The starting design is an antibody Fv that sits across the helices of a bacterial S23 ribosomal protein and reaches onto its N-terminal loop. The structures and binding effects described here are all predicted rather than measured.

Target: MRASAKGFEDLVVWQKAHQFVLAVYRLSRTFPRSEIYGLSSQFRRAAVSIAANIAEGFKKRSKADKLRFYNIAQGSIEESRYYLILVRDLEYGDVSELNRLIEEVSKLLESYSQVVRNSENKEVRI

Starting design: VH: EVQLVQSGAEVKKPGSSVKVSCKASGYTFNDASISWVRQAPGQGLEWMGVILPLPGSAYYAQKFQGRVTITADESTSTAYMELSSLRSEDTAVYYCARSLPFQTVPLVYWGQGTLVTVSS VL: NFMLTQPHSVSESPGKTVTISCTRSSGKIGSSSVQWYQQRPGSAPTTVIYEQDERLSGVPDRFSGSIDSSSNSASLTISGLKTEDEADYYCQSYDYITYSLVFGGGTKLTVL

Modelled complex:
Amino acid sequence: MRASAKGFEDLVVWQKAHQFVLAVYRLSRTFPRSEIYGLSSQFRRAAVSIAANIAEGFKKRSKADKLRFYNIAQGSIEESRYYLILVRDLEYGDVSELNRLIEEVSKLLESYSQVVRNSENKEVRI
Amino acid sequence: EVQLVQSGAEVKKPGSSVKVSCKASGYTFNDASISWVRQAPGQGLEWMGVILPLPGSAYYAQKFQGRVTITADESTSTAYMELSSLRSEDTAVYYCARSLPFQTVPLVYWGQGTLVTVSS
Amino acid sequence: NFMLTQPHSVSESPGKTVTISCTRSSGKIGSSSVQWYQQRPGSAPTTVIYEQDERLSGVPDRFSGSIDSSSNSASLTISGLKTEDEADYYCQSYDYITYSLVFGGGTKLTVL
């Protein structure tokens, strides 16, 4: 490969995670006011953690370091799935868009992690 | 390294469809997106759409929405672009191009191009 | 959607320097990466510059790229012009929200 990515903003998985974060902020704005420091706050934190850990893993040099941050991001994906179940069951809003986005993020991140895990090179550019 | 080899030139009648193939060899990474770009005679480059192999999503330029279908067959490392309801304005060279791993840009690997001629 | 506007043609003598501009119509030029492609007659395009200013491996260092936030534009600069540089040049950027790739109209470089 004659080129390499310079920043995390060009990574598809980060771009999709960022879209999920923005959608969580939009949806949680409509939650009951009593949730400002509850579900709204917790869900936004989990969503931001997905994108932030992808960005941090991008700059790590070793497989082990990259995979550690990507694994933290996967954990935040699971936490976000739970919050989406809560939003649905509490009838706080329509979760169909966010369910599609988070599944796409999860699939992309698992694929990227698998490529990193299977790489012969110690330094991975993803 | 990755090479992109496209199917041969085609001559089509208005109203018909064309399906162009783009076979990747070298199997360097199974994680790149594939874009389709066309160029009418004497004209510039025009992006048509892209497929992201994972999760298998395709995105299309608004101009082609409803007429273009982009697919990929991972088992053969081949992408396809099908353009329907052909008109004389669709006469062009059609290129496939692959990006860096896990990105949609830049378009680093380009196929040789496929001339599609639409004539009455 | 935004458009990328390039001059239709530029010309310059061998050994001189030329700059090809690429102006973005809406949104900020730096909000996503900018690529430059070279296309010689009868050939597929090749990548010259990616991510605003990075040369693809094998591209001579007389090719350089830049962006300018104040004019909302990108530029490809070719110094020490050679006759082999005669080609069409395209800038390209994208909207990563919709994965829509946008090409400039292209610039024909003549070396005379």

Binder residues carry HC or LC for heavy or light chain, and unprefixed residues are the target's; numbering is sequential along each chain. In CDR-H3, HC F102 makes a backbone hydrogen bond with V12 and lays its ring against S111, Y112 and V115. CDR-H2 covers E104, K107 and L108, CDR-L3 follows the helix bearing Q15, K16 and Q19, and an acidic CDR-L2 gathers around K6.

The first candidate combines HC L54I with HC F102E and is far less likely to bind, by the model. No reliable pose emerges, so contacts cannot be compared. HC L54 only grazes S111, which makes a carboxylate facing Y112 and V115 the likelier culprit, though the two mutations are not separated.

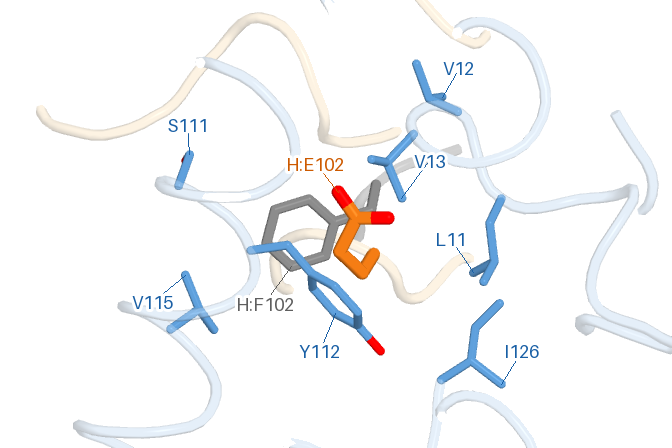
HC F102E near target V12, Y112 and V115, with the old side chain gray, the new one orange and target residues blue. Each close-up shows one of several predicted models, with close polar atoms joined by dashes; only those that persist from model to model count as bonds in the text.

LC Y94F is predicted to boost binding and gives the current lead. Removing the hydroxyl gives up hydrogen bonds to D10 and Q15, while the ring rests against Q15. HC T104 now hydrogen-bonds to Q15 and the D10 backbone, so those polar groups plausibly find a replacement partner.

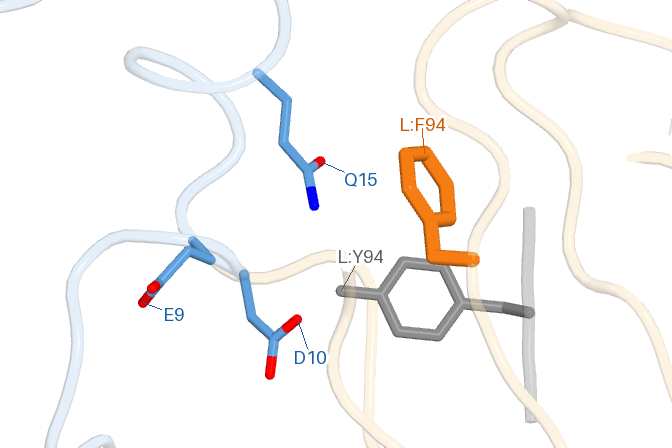
LC Y94F beside target E9, D10 and Q15.

HC F102Y with LC Y99H is computed to be strongly unfavorable. HC Y102 keeps the backbone bond with V12 and adds a hydrogen bond to Y112, but loses I126. LC H99 merely touches Q15, where the tyrosine hydrogen-bonds to it and also reaches K16 and Q19. Either a hydroxyl in nonpolar surroundings or the shorter reach could be costly.

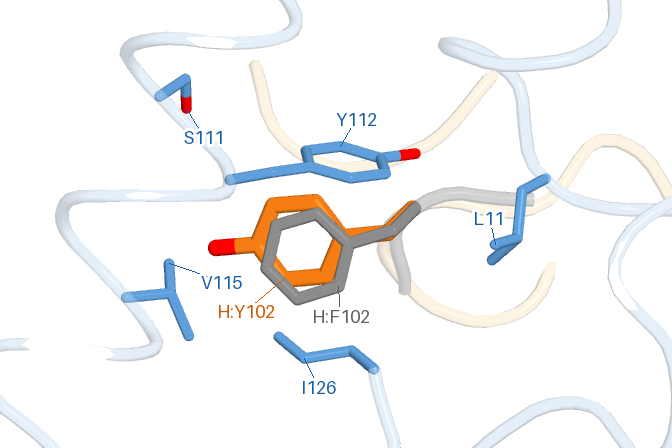
HC F102Y among target Y112, V115 and I126.

Pairing HC L54I with LC Y99H diminishes predicted binding. The isoleucine sits more firmly against K107 and S111, yet the histidine again keeps only a contact with Q15. That points toward the lost tyrosine, without proving the isoleucine harmless.

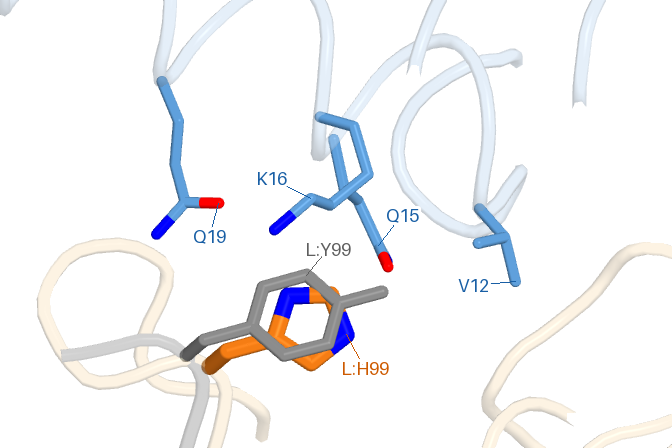
LC Y99H facing target Q15, K16 and Q19.

With HC F102E and HC Q103D, the model makes binding much less likely and settles on no dependable pose. In the current lead, HC F102 lies on a largely hydrophobic patch and HC Q103 against D10. One new acid would presumably have to shed its water, and the other would face a like charge.

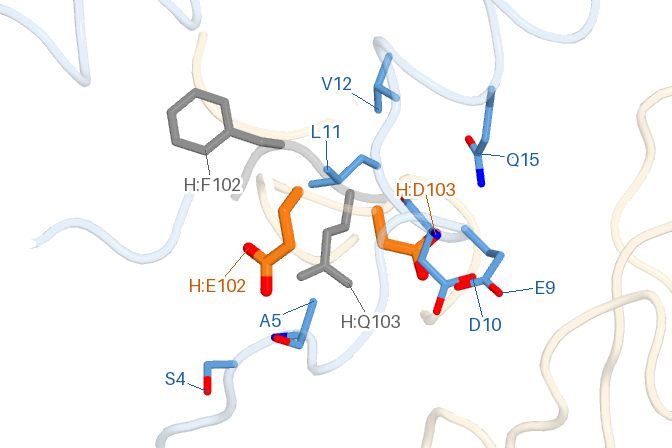
HC F102E and HC Q103D, laid onto the earlier design's pose, near target D10, L11 and V12.

LC E51Y plus LC D53E is computed to be favorable, and both pass into the current lead. LC E51 hydrogen-bonds to the K6 backbone but holds its charge close to D10; the neutral tyrosine lies against both residues. LC E53 has no steady contact, so a salt bridge to K6 goes, as do the HC T104 hydrogen bonds. Relief of repulsion may outweigh those losses.

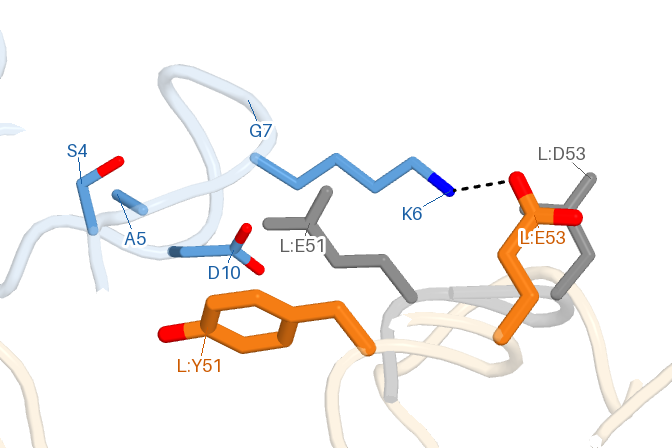
LC E51Y and LC D53E around target A5, K6 and D10.

The candidate carrying LC Y96W is less likely to bind, by the model. The indole keeps W14 and Q15 and reaches H18, but the contact with E9 and the backbone's hydrogen bond to Q19 disappear. The larger ring may simply fit this stretch of helix less well.

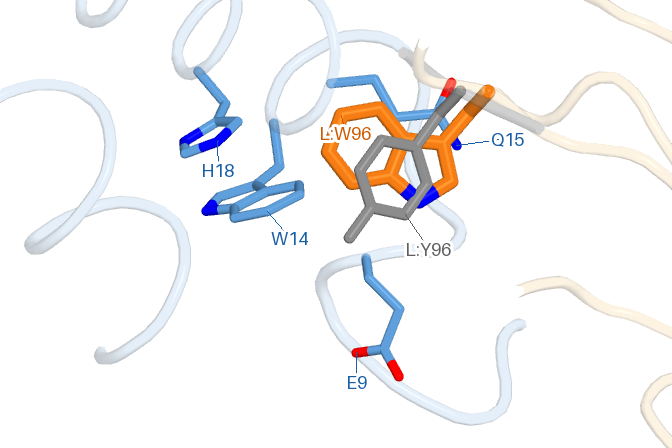
LC Y96W with target E9, W14, Q15 and H18.

Together, HC P55Y and HC Q103E are predicted to diminish binding sharply. The proline nestles against E104, K107 and L108, whereas the tyrosine meets only E103 and E104. HC E103 loses A5 and brings a negative charge up to the target's D10. Both poorer fit and repulsion are reasonable suspects.

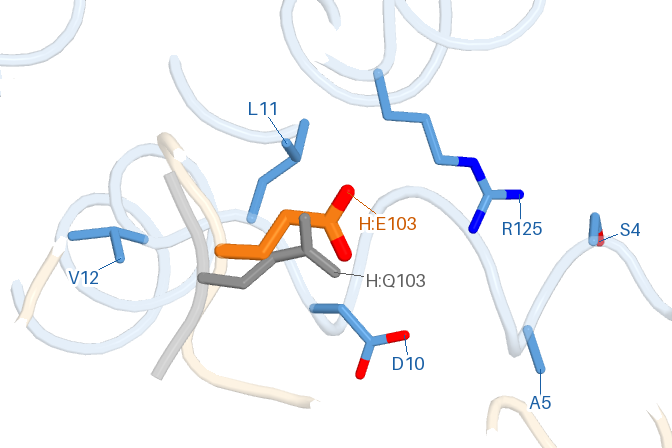
HC Q103E near target A5, D10 and L11.

HC T104E alone is computed to be highly unfavorable. The threonine just brushes V12 and Q15, while the glutamate presses on V12, and LC Y99 loses its hydrogen bond to Q15. A longer, charged side chain against a valine probably explains why such a lightly engaged position matters.

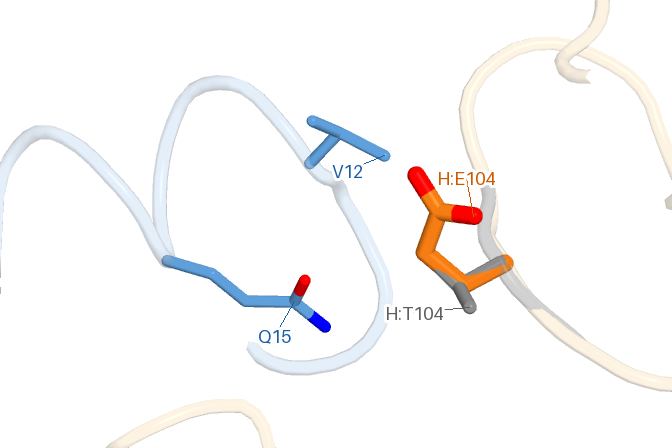
HC T104E beside target V12 and Q15.

HC L52W, HC S57Y and LC Y96S make binding far less likely, by the model. The tryptophan finds nothing beyond V12, which the leucine already touches, and HC Y57 replaces a hydrogen bond to E104 with simple contact. LC S96 retains Q15 but lets go of E9, W14 and Q19. Added bulk in CDR-H2 apparently cannot make up for these losses.

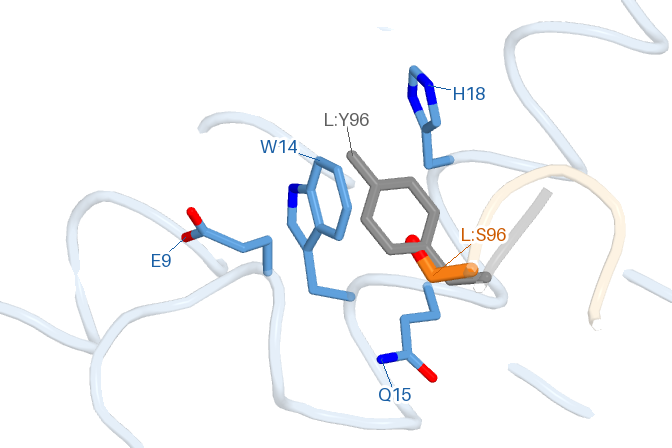
LC Y96S opposite target E9, W14 and Q15.

Combining HC F102I with the reversion LC Y51E is predicted to diminish binding. Isoleucine preserves the V12 backbone bond and the contacts with Y112 and V115, though not I126, and the glutamate returns its charge to the vicinity of D10. The penalty is milder than in the candidates with glutamate or tyrosine at HC 102, consistent with a nonpolar preference, although the accompanying mutations differ.

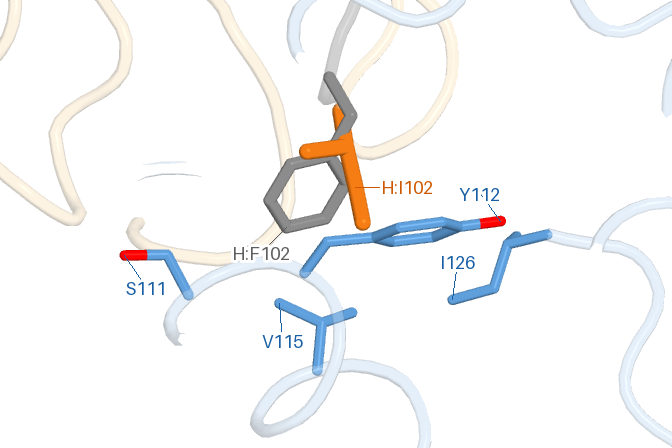
HC F102I against target Y112, V115 and I126.

HC L100F, LC Y50Q and LC Y96H together boost predicted binding, and this candidate becomes the current lead. The first two mutations give up contact with A3 and find no steady replacement. The histidine keeps E9, W14 and Q15, without the backbone's bond to Q19. CDR-H2 also adjusts, with HC P55 trading E104 for S111 and HC Y59 lying against K16 and E104. These contacts do not clearly explain the gain, and no single mutation can claim it.

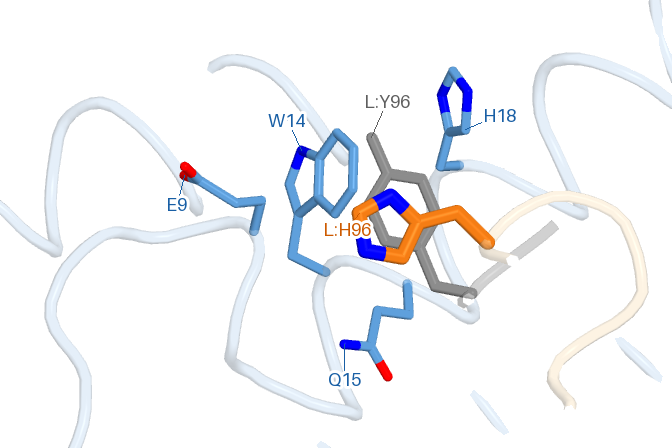
LC Y96H alongside target E9, W14 and Q15.

HC S57R with LC E54Y is computed to be about neutral, so the current lead stands. The arginine turns a hydrogen bond to E104 into a salt bridge but approaches the positive K16, while the tyrosine trades a salt bridge to K6 for packing. The pose shifts, and gains and losses seem to cancel.

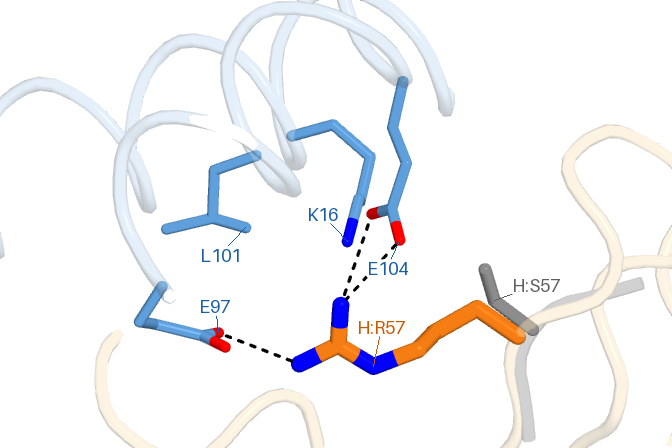
HC S57R near target K16 and E104, with the old binder laid onto the new pose.

LC I97L leaves predicted binding essentially unchanged and is not kept. This position hydrogen-bonds to Q19 through its backbone in both cases, which probably explains why either isomer serves.

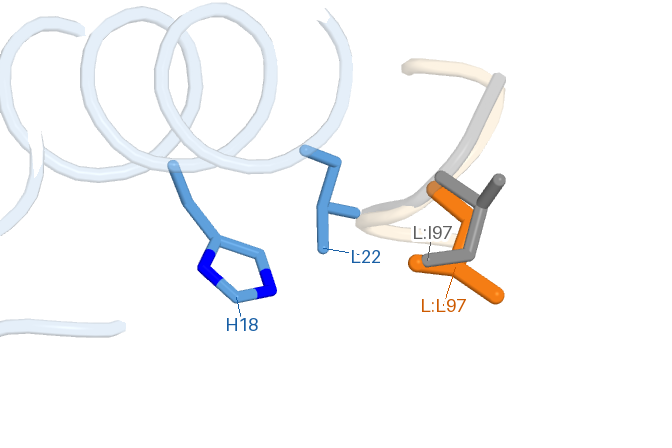
LC I97L near target H18 and L22.

On its own, LC Y51E is computed to be unfavorable. In the current lead the tyrosine rests on K6 and hydrogen-bonds to the S4 backbone. Glutamate bonds to the K6 backbone instead, and HC T104 regains its hydrogen bonds, but the acid again sits near D10 and LC I97 loses Q19. This isolates a preference for tyrosine, plausibly in part because it is uncharged.

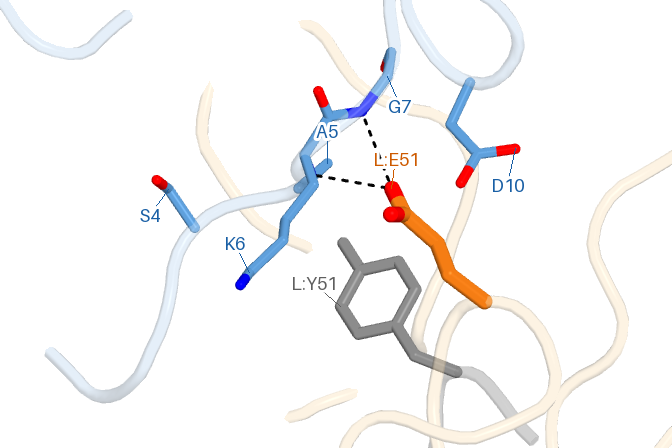
LC Y51E beside target S4, K6 and D10.

A candidate with HC S57R, LC E54Q and LC Y99A is much less likely to bind, by the model. The arginine again pairs with E104, but the glutamine loses K6 altogether, and the alanine touches only Q19 where the tyrosine covers V12, Q15 and K16. Since the earlier arginine candidate also gives up the K6 salt bridge and breaks even, the missing ring is the leading suspect.

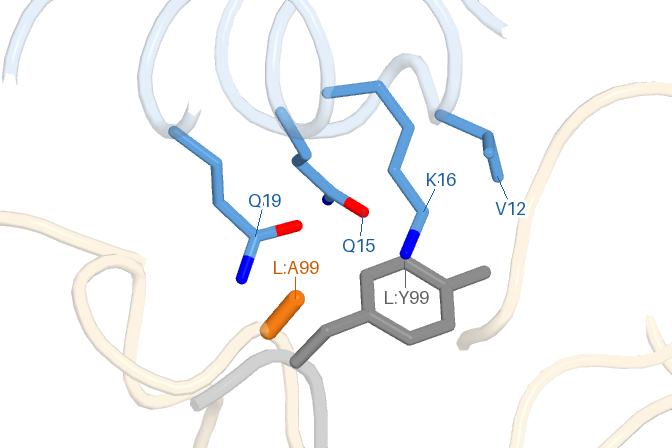
LC Y99A facing target V12, Q15, K16 and Q19.

The best design overall carries HC L100F with LC Y50Q, E51Y, D53E, Y94F and Y96H. By the model it is far more likely to bind than the start, and its interface is predicted with confidence.

Final design: VH: EVQLVQSGAEVKKPGSSVKVSCKASGYTFNDASISWVRQAPGQGLEWMGVILPLPGSAYYAQKFQGRVTITADESTSTAYMELSSLRSEDTAVYYCARSFPFQTVPLVYWGQGTLVTVSS VL: NFMLTQPHSVSESPGKTVTISCTRSSGKIGSSSVQWYQQRPGSAPTTVIQYQEERLSGVPDRFSGSIDSSSNSASLTISGLKTEDEADYYCQSFDHITYSLVFGGGTKLTVL

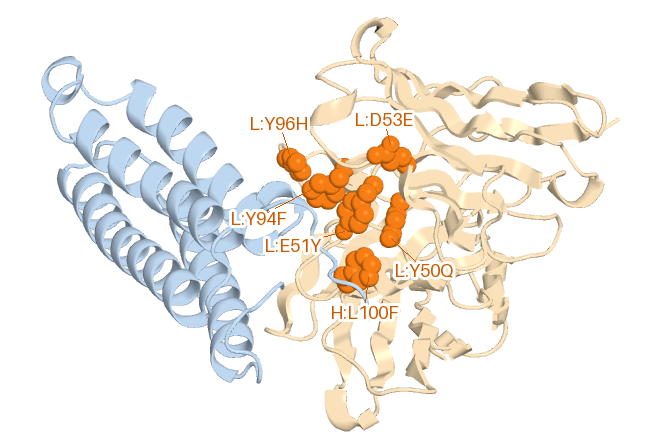
The whole final complex, with the target pale blue, the binder pale orange and side chains that differ from the start as orange spheres.

The predictions favor a binder built around nonpolar contact with V12 and the S111, Y112 and V115 patch. Phenylalanine at HC 102, with its backbone bond to V12, and tyrosine at LC 99, spanning V12, Q15 and K16, appear central: every candidate replacing either fares worse, though always alongside other mutations. CDR-H2 supports them with a compact HC P55 on K107 and L108, and with hydroxyl-bearing HC S57 and HC Y59 bonding to E104.

Along Q15, the model prefers phenylalanine to tyrosine at LC 94, and a single ring such as histidine or tyrosine at LC 96, while LC 97 accepts isoleucine or leucine. Beside K6 and D10 it prefers tyrosine at LC 51, with LC E54 supplying the salt bridge to K6. Above all, the predictions argue against acids near D10, V12 or the hydrophobic patch, meaning LC 51 and HC 102 to 104, and against giving up a well-seated aromatic ring in exchange for an extra hydrogen bond or salt bridge.